The target is a putative dehydrogenase/reductase SDR family member 11-like protein from Aspidochirotida: MHRWVGRVAMVTGAANGIGAATAKMLVDNGMKVAAVNWMKDFKACEDLADNLNKGQAERRLLPILCDISKEDQVLSMFKQIRAEFGRLDVCVNSAGVGPVGGDLIEGNTESWKLILDVNVIGLSLCTREAIRLMRERTDNSGYVIHIGSYCGHRIPNNHQLHFYAASKHAVKVLTEGLRRELRAINSNIRISSISPGAVDTQFGSDIITDLRTRPSLSSEDVADQVLHCLKQPQHVQVSQGKPILVDDQWSLVVSRH

The starting binder is a nanobody (VHH): QVQLQESGGGLVQPGGSLRLSCAASGFTFSKFDMYWVRQAPEKGLEWVSTIKYDDGKTYYKDSVKGRFTVSRDNAKNTLYLQMNSLKPEDAAQYYCATDSPYVYGGAHYRGQGTQVTVSS

Co-folded model of the target and the binder:
């Protein structure tokens, strides 16, 4: 990790869960972090910044309010990152929304739009602008990490998750598409996807009522997979990480294709 | 269709006060957290205040704490922001906002905003 000291990351969905754990891990390893979240729990981003910046000569964590589904706000966010830190080296896309009205027969159109606008469009906007900023440097370096889901690789039995799973499958396709485009321009920017199983977060608890009664990964378990990707030499790219519990029952029950 | 309409902005002198209102419709107002955010010219969007629907607990950005008070009237579907001791740095377009009724962590709805100008 010493080669990342003083380097700049952004983390979307940083107020809680995987995003908060990742932002903290990155700061603890010597990085400067733009912690991006929308309004829900934004005070938690400010509290995280207060804790991590305390006693530091330089700002370690910058909280940024941004609705990533809105292009003008994403552009404004990248102006803030440029103004504060002058560069971007790592983009962790951890923001996501879940599945109220995500079933198909009885699905709600507004729910479907919101799922796509955040999980696919918002992720894509952040990724595009992150790569634009990374490419301003002549070293052709950078790393984009998508926090996906097991729902990007399997179809869950919970019907409310069908449209959410569709959005996560789209991210899987876009991850490979981005890798191919980066190769076509001979870029050294890396791309990884981390697709965790069930994680004990507020997001997971609100989506799957049974999650509270079953074993699950911690947010720190997923943040450690991000750390693993960053520890790899520049010539090594982790394509996908699929962390699950040793005794995971979800892959035996929720997907059979 | 979620609709939010802000009002009560205007021109004040430093040290003055304003009360903003936000009329809400198209969702069950009493079941959703409400937010105030602001944007100054050439600046990013800034979170100002939150009021929780369930316990009514309030949260404030440190720079406005003690000067601003958020409140809600669930019978009138209205959110308020009392702004006292206004400073030039408080000048901005102010928006009320709420969470999506459809997805966890989803896109927020906001109104067109109301302008607050502090003469300095």
């Amino acid at each position: 990790m010493h080669r990342w000291v003083g380097r700049v990351a952004m983390v979307t969905g940083a107020a809680n869960g995987i995003g908060a754990a990742t932002a903290k891990m990155l700061v603890d390893n010597g990085m400067k972090v733009a912690a991006v979240n929308w309004m829900k729990d934004f005070k938690a981003c400010e509290d995280l910044a207060d804790n991590l910046n305390k006693g530091q000569a330089e700002r370690r964590l910058l909280p940024i309010l941004c609705d990533i589904s809105k292009e003008d706000q994403v552009l404004s966010m990248f102006k803030q990152i440029r103004a504060e830190f002058g560069r971007l080296d790592v983009c962790v896309n951890s923001a996501g929304v879940g599945p109220v009205g995500g079933d198909l027969i009885e699905g709600n159109t507004e729910s479907w739009k919101l799922i796509l606008d955040v999980n696919v469009i918002g992720l894509s906007l952040c990724t595009r602008e992150a790569i634009r900023l990374m490419r301003e440097r002549t070293d052709n370096s950078g790393y984009v990490i998508h926090i996906g889901s097991y729902c990007g690789h399997r179809i869950p039995n919970n019907h409310q998750l069908h449209f959410y799973a569709a959005s996560k499958h789209a991210v899987k396709v876009l991850t490979e598409g981005l890798r191919r485009e980066l190769r076509a321009i001979n870029s050294n920017i890396r791309i990884s996807s981390i697709s965790p199983g069930a994680v004990d977060t507020q997001f997971g608890s609100d989506i799957i009522t049974d999650l509270r009664t079953r074993p699950s990964l911690s947010s720190e378990d997923v943040a450690d997979q991000v750390l693993h990707c960053l520890k790899q030499p520049q010539h090594v790219q982790v394509s996908q990480g699929k962390p699950i519990l040793v005794d995971d029952q979800w892959s035996l029950v929720v997907s059979r294709h | 269709q979620v609709q939010l309409q802000e009002s009560g902005g205007g021109l004040v002198q430093p040290g003055g006060s304003l009360r903003l209102s936000c009329a809400a419709s198209g969702f069950t107002f009493s079941k959703f957290d409400m937010y105030w955010v602001r944007q100054a010219p050439e600046k990013g969007l800034e979170w100002v205040s939150t009021i929780k629907y369930d316990d009514g607990k309030t949260y404030y950005k440190d720079s406005v704490k003690g000067r601003f008070t958020v409140s809600r009237d669930n019978a009138k579907n209205t959110l308020y922001l009392q702004m006292n001791s206004l400073k030039p740095e408080d000048a901005a377009q102010y928006y009320c906002a709420t969470d999506s009724p459809y997805v966890y962590g989803g896109a927020h709805y906001r109104g067109q905003g109301t302008q607050v100008t502090v003469s300095s």

Numbering runs sequentially along each chain and follows no antibody scheme. All structures and binding changes here are computational predictions, not experimental observations.

On the target, the site includes a loop bearing Trp38, Met39 and Lys40, and a helix bearing Phe42, Lys43 and Glu46. The binder meets these with framework and CDR residues. Its CDR3 also reaches target Val97 and a second helix carrying Glu110, Ser111 and Leu114. Each mutant is built on and compared with the reference, the best design so far, which is initially the starting nanobody.

## Mutant 1: A107S, H108R

In CDR3, binder Ala107 only grazes target Trp38, Asp67, Leu114 and Val118. Binder His108 rests against target Trp38, Met39 and Lys40, and hydrogen-bonds to the Met39 backbone.

Flag on A107S with H108R: possible gain in predicted affinity. Ser107 makes a backbone hydrogen bond to target Trp38 and contacts Met39. Arg108 reaches target Leu114 and forms a salt bridge with Asp117, although it also nears the like-charged Lys70. Elsewhere, binder Asp62 loses its salt bridge to target Lys43, and binder Tyr102 leaves target Leu114. The new polar contacts may outweigh these costs, but neither substitution can be credited alone. This mutant becomes the reference.

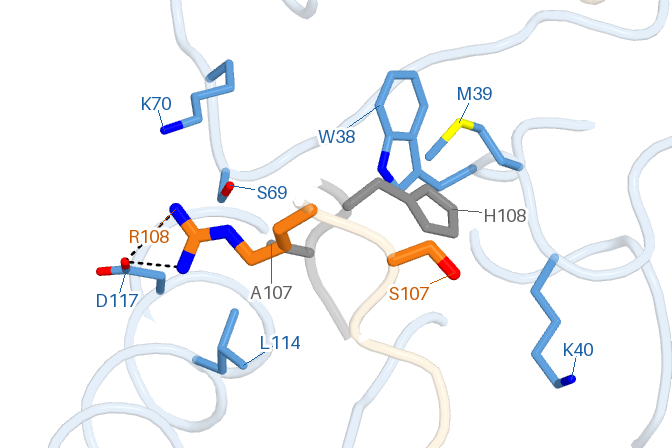
H108R and A107S near target Trp38, Met39, Leu114 and Asp117, with old side chains gray, new ones orange and target residues blue. Only one of the repeated predictions is pictured each time, with dashes for its possible hydrogen bonds; the discussion ignores those that don't recur across predictions.

## Mutant 2: Y35H, D99I, Y104S

Binder Tyr35, in CDR1, lies against target Met39 and Lys40. In CDR3, Asp99 forms a salt bridge with that lysine, while Tyr104 contacts target Lys40, Gln202, Phe203, Asp206 and Ile207 and shares a backbone hydrogen bond with Gly98.

In this model, the three substitutions appear to leave the binder far worse at binding the target. No reliable complex emerges, so new contacts cannot be read. Removing a salt bridge while shrinking two aromatic residues plausibly strips support from around target Lys40. The reference stands.

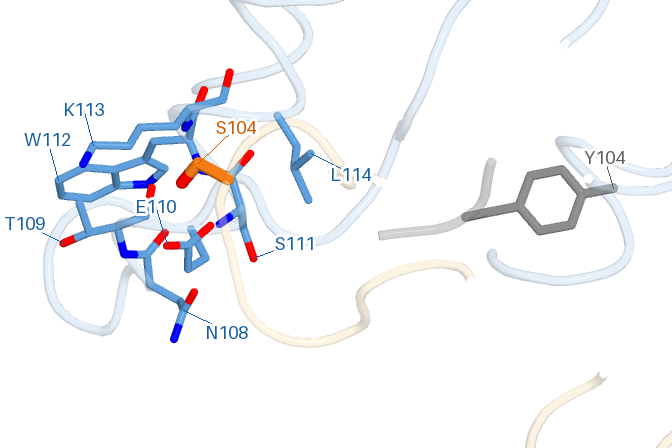
Y104S laid onto the reference pose, with target Asn108, Glu110, Ser111 and Leu114.

## Mutant 3: V103I

Binder Val103, in CDR3, sits among target Val97, Ser111, Leu114 and Ile115.

The V103I variant probably binds about as strongly, by prediction. Ile103 keeps the hydrophobic partners and trades target Ser111 for Gly98. This patch seems to accommodate an extra methyl group without rewarding it, and the reference keeps valine.

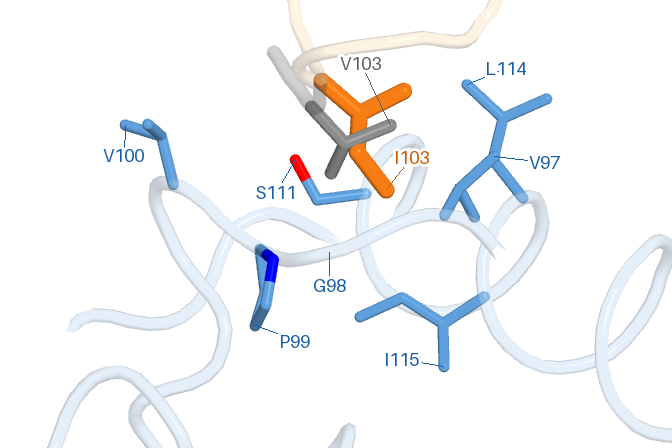
V103I among target Val97, Gly98, Ser111, Leu114 and Ile115.

## Mutant 4: Y35R

Arginine replaces binder Tyr35, which leans on target Met39 and Lys40.

Y35R on the target: probable severe impairment of modelled binding. The binder can no longer be placed with confidence. A likely reason is that a flat ring gives way to a flexible, positive side chain beside the target's positive Lys40. The substitution is dropped.

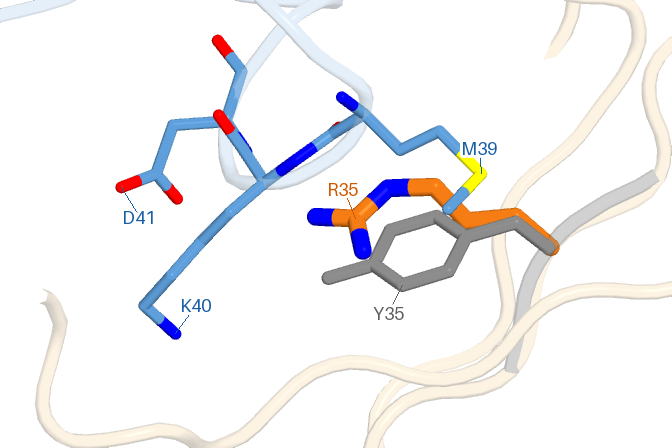
Y35R laid onto the reference pose, beside target Met39, Lys40 and Asp41.

## Mutant 5: T98L

Binder Thr98, near the start of CDR3, has no consistent contact with the target.

For the T98L variant, computed binding to the target probably deteriorates sharply. Leu98 only brushes target Met39. Binder Tyr60 gains a backbone hydrogen bond and Asp62 a salt bridge, both to target Lys43, while binder Val37, Tyr102 and Ser107 lose their packing with target Leu65, Glu110 and Met39, respectively. The leucine's own contacts do not explain so large a loss; it may disturb the shape of CDR3. Threonine stays.

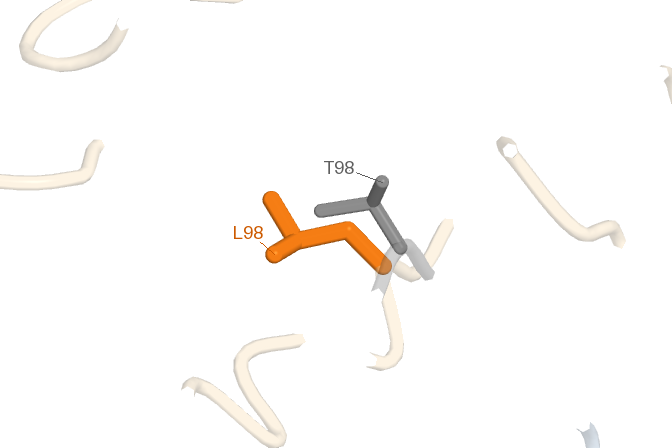
T98L, with no target residue close enough to be drawn.

## Mutant 6: G106W

Binder Gly106, in CDR3, makes only glancing contact with target Val97 and Leu114.

Flag on G106W: possible gain in computed affinity. Trp106 nestles among target Trp38, Asp67, Ile68, Val97, Leu114 and Val118, and hydrogen-bonds to Asp67. Binder Asp62 regains its salt bridge to target Lys43 and binder Ser107 settles against target Trp38, while binder Tyr104 leaves target Phe203. The indole probably fills a largely hydrophobic pocket that glycine leaves empty, with a ring NH suited to the pocket's aspartate. G106W joins the reference.

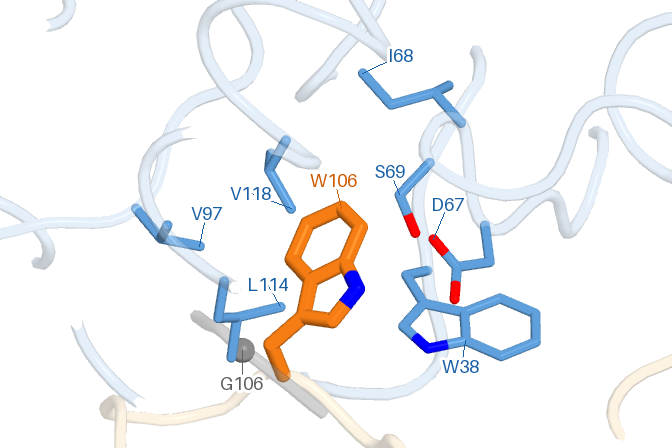
G106W with target Trp38, Asp67, Ile68, Val97, Leu114 and Val118.

## Mutant 7: Y35I

Binder Tyr35, still against target Met39 and Lys40, becomes isoleucine.

In this model, Y35I appears to leave the binder much worse at binding the target. There is no dependable bound structure to inspect. Isoleucine adds no charge, which suggests that hydrophobicity alone cannot replace the reach and flat face of tyrosine. The reference is unchanged.

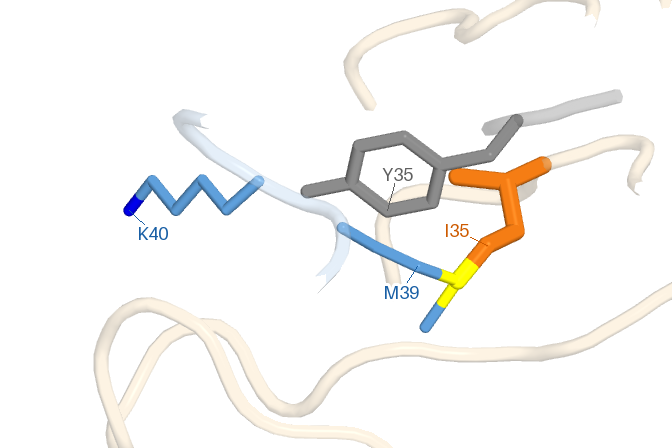
Y35I beside target Met39 and Lys40.

## Mutant 8: Y35R, Y104F

Binder Tyr35 contacts target Met39 and Lys40, and binder Tyr104 now rests on target Val100 and Asp206.

The Y35R, Y104F variant is predicted to bind far less strongly, and its placement is uncertain. Y35R alone causes a large predicted loss in mutant 4 and could account for this one, leaving the effect of Y104F unknown. Neither is kept.

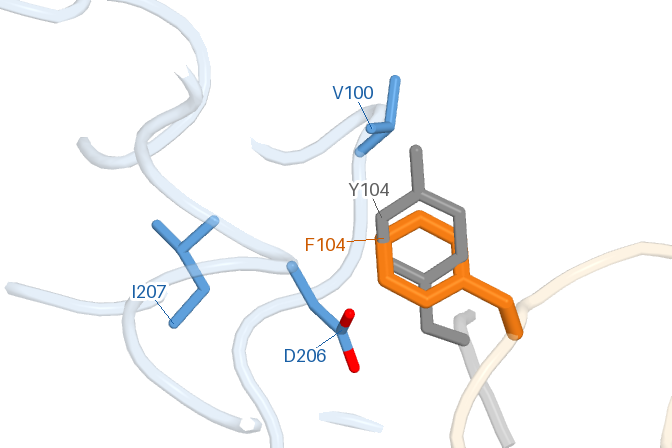
Y104F near target Val100, Asp206 and Ile207.

## Mutant 9: Y102L, R108Y

In CDR3, Tyr102 touches target Asn108, Glu110 and Ser111, with a backbone hydrogen bond to the serine. Binder Arg108 hydrogen-bonds to target Ser69, contacts Leu114, pairs with Asp117 and lies near Lys70.

Y102L with R108Y on the target: probable wash for predicted binding. Leu102 keeps the contacts with target Glu110 and Ser111 and adds a backbone hydrogen bond with Val100. Tyr108 merely skims target Trp38. Binder Tyr104 gains a backbone bond to target Gly98, and binder Tyr109 meets target Trp38 and Met39, but binder Trp106 loses its bond to target Asp67 and its contact with Ile68. Gains and losses may cancel. The reference stands.

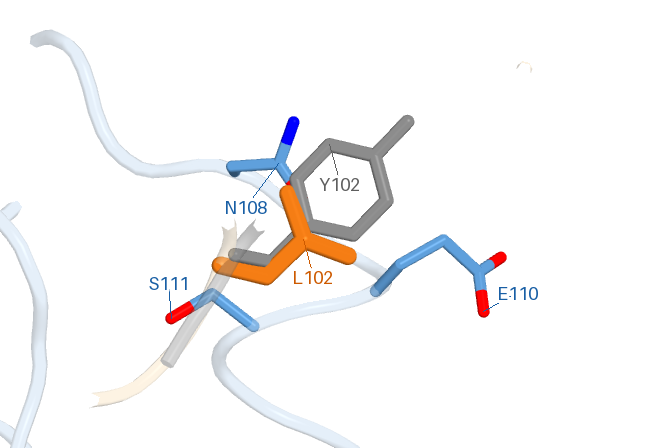
Y102L beside target Asn108, Glu110 and Ser111.

## Mutant 10: Y59P, Y104K, S107P

Binder Tyr59, in CDR2, contacts target Lys43, and binder Tyr104 contacts target Val100 and Asp206. Binder Ser107 lies against target Trp38 and Met39, with a backbone hydrogen bond to Trp38.

For this triple variant, modelled binding to the target probably improves. Pro59 still meets target Lys43, and Pro107 keeps the Trp38 bond and the Met39 contact. Lys104 has no lasting partner. Binder Ser100 and Tyr109 gain hydrogen bonds to target Glu110, and binder Lys52 no longer crowds the like-charged target Lys40, although binder Tyr102 lets go of target Ser111. Proline may stiffen the backbone in a useful shape, but the three effects cannot be separated. All three enter the reference.

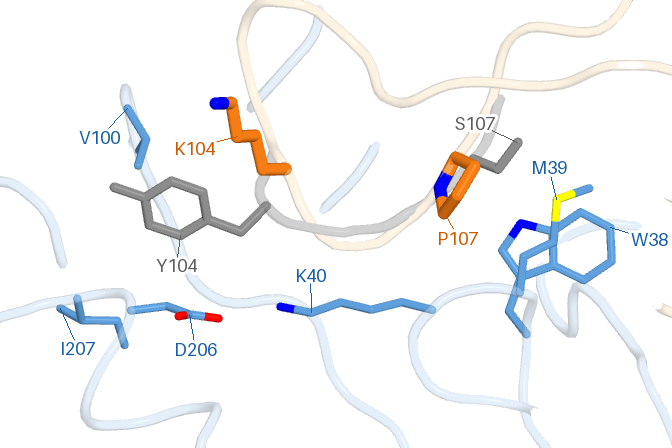
S107P and Y104K with target Trp38, Met39, Val100 and Asp206.

## Mutant 11: G105I, P107K

In CDR3, Gly105 lightly touches target Lys40, while Pro107 holds the backbone bond to target Trp38 and contacts Met39.

Flag on G105I with P107K: possible large loss of predicted affinity. The binder shifts on the target. Ile105 meets target Asn108, Lys107 forms a salt bridge with target Glu110, and binder Arg108 forms one with target Asp67. Binder Ser100 and Tyr102 lose their hold on Glu110. The new salt bridges apparently do not repay the disruption of the earlier CDR3 fit. Both substitutions are dropped.

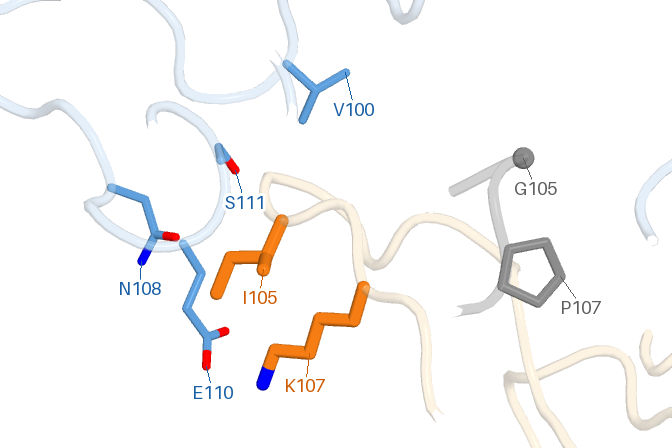
P107K and G105I, with the old binder laid onto the new pose, near target Val100, Asn108, Glu110 and Ser111.

## Mutant 12: Y35E

Glutamate takes the place of binder Tyr35 against target Met39 and Lys40.

In this model, Y35E appears to leave the binder worse at binding the target. Glu35 retains only the Met39 contact, while binder Asp33 gains a salt bridge to target Lys40. The loss is clear but smaller than with arginine or isoleucine, perhaps because negative charge near that lysine partly offsets the missing ring. Tyrosine stays.

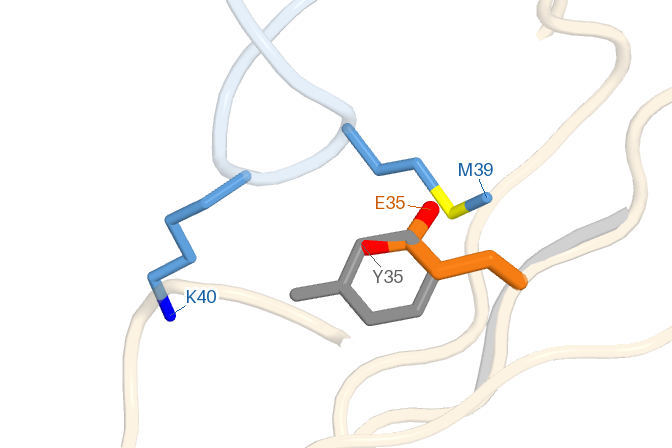
Y35E beside target Met39 and Lys40.

## Mutant 13: P59W, P107F, Y109H

Binder Pro59 touches target Lys43, and binder Pro107 engages target Trp38 and Met39. Tyr109, in CDR3, both lies against target Glu110 and hydrogen-bonds to it.

This variant is expected to bind much less strongly. Trp59 and His109 find no stable partners, and Phe107 contacts target Trp38 and Met39 without the backbone bond. Binder Tyr35 also loses target Lys40, and binder Trp47 loses target Glu46 and Leu65. Bulky rings in place of the prolines may loosen the wider interface, though Y109H could contribute too. None is kept.

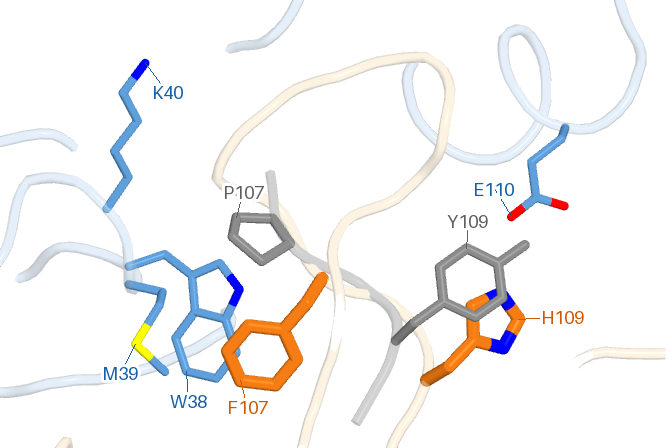
P107F and Y109H with target Trp38, Met39, Lys40 and Glu110.

## Mutant 14: Y35D, A97W, P107W

Binder Tyr35 and the CDR3 residues Ala97 and Pro107 all contact target Met39. Tyr35 also meets target Lys40, and Pro107 bonds to target Trp38.

These substitutions on the target: probable major impairment of computed binding. No trustworthy arrangement results. Two tryptophans may overcrowd Met39, but losing Tyr35 could be enough by itself. The reference stands.

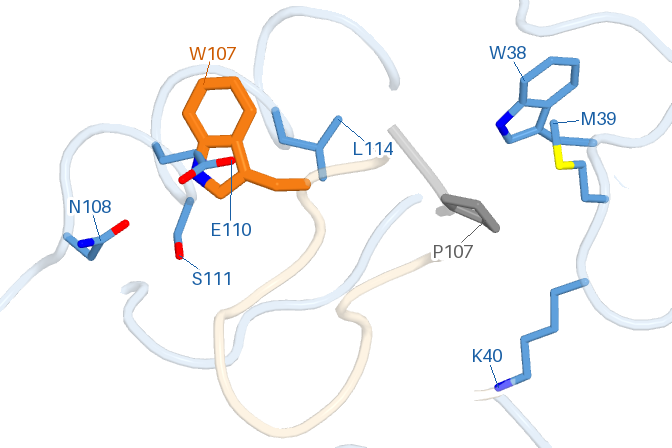
P107W laid onto the reference pose, with target Trp38, Met39, Glu110 and Leu114.

## Mutant 15: Y35L, Y102F, Y109R

Binder Tyr35 rests on target Met39 and Lys40, and binder Tyr102 on target Asn108 and Glu110. Binder Tyr109 touches and hydrogen-bonds to the same glutamate.

For this variant, predicted binding to the target probably deteriorates greatly. The complex is too uncertain to assign contacts. The result fits a need for tyrosine at binder position 35, without isolating it. All three substitutions are dropped.

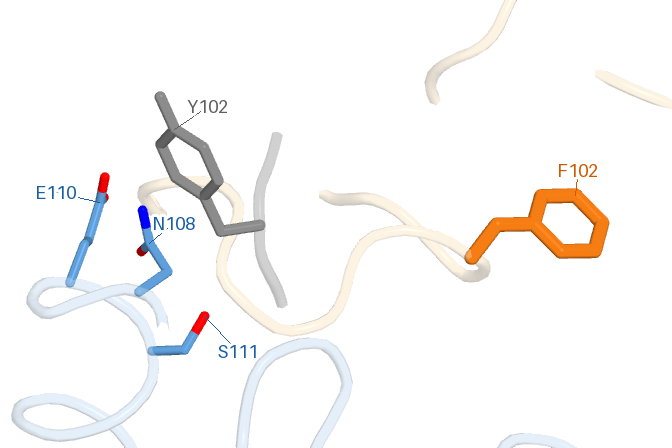
Y102F laid onto the reference pose, beside target Asn108, Glu110 and Ser111.

## Mutant 16: W106G

Binder Trp106 sits among target Trp38, Asp67, Ile68, Val97, Leu114 and Val118, hydrogen-bonded to Asp67.

Flag on W106G: possible large loss of modelled affinity. Gly106 only grazes target Lys40. Binder Ser100 loses its bond to target Glu110, while binder Leu45 picks up target Gln73. This reversal supports the inference from mutant 6 that filling the pocket matters. Tryptophan stays.

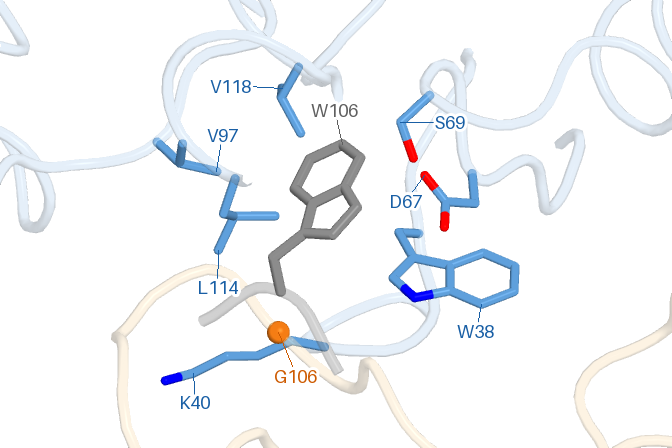
W106G with target Trp38, Lys40, Asp67, Val97, Leu114 and Val118.

## Final design and target preferences

The best design is mutant 10, which differs from the start by Y59P, Y104K, G106W, A107P and H108R. It is predicted to bind far better than the starting nanobody, with a confidently modelled interface.

Final sequence: QVQLQESGGGLVQPGGSLRLSCAASGFTFSKFDMYWVRQAPEKGLEWVSTIKYDDGKTPYKDSVKGRFTVSRDNAKNTLYLQMNSLKPEDAAQYYCATDSPYVKGWPRYRGQGTQVTVSS

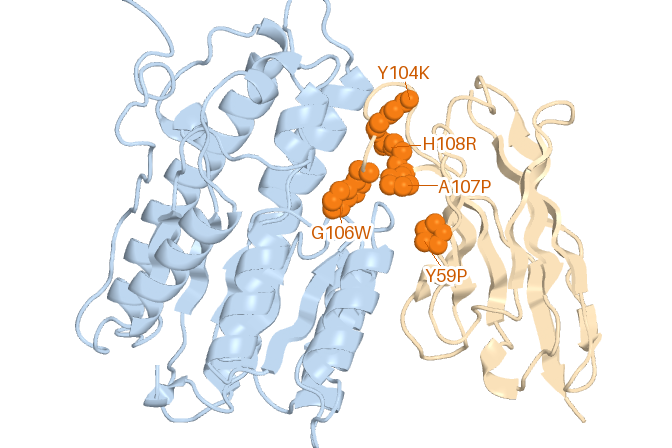
The whole final complex, with the target pale blue, the binder pale orange and side chains that differ from the start as orange spheres.

The predictions favor two aromatic anchors on the binder: tyrosine at 35 against target Met39 and Lys40, and tryptophan at 106 in the pocket lined by target Trp38, Val97, Leu114 and Val118, where it also bonds to Asp67. Both are supported by single substitutions.

Around these, the favored design has Pro107 against the target's Trp38 and Met39, Pro59 against target Lys43, and the hydroxyl-bearing Ser100 and Tyr109 bonded to target Glu110. Binder Arg108 ends up against Glu110 as well, without its earlier salt bridge. Support for these positions comes from combined substitutions or from contacts alone. Binder position 103 accepts valine or isoleucine. The unchanged framework supplies hydrophobic contacts through Val37, Leu45 and Trp47, and salt bridges from Lys61 and Asp62 to target Glu46 and Lys43, respectively.

The predictions disfavor replacing binder Tyr35 with a charged or aliphatic residue, shrinking Trp106 to glycine, or putting leucine at 98. Less certainly, they also disfavor large side chains at binder position 107, even one that brings a new salt bridge.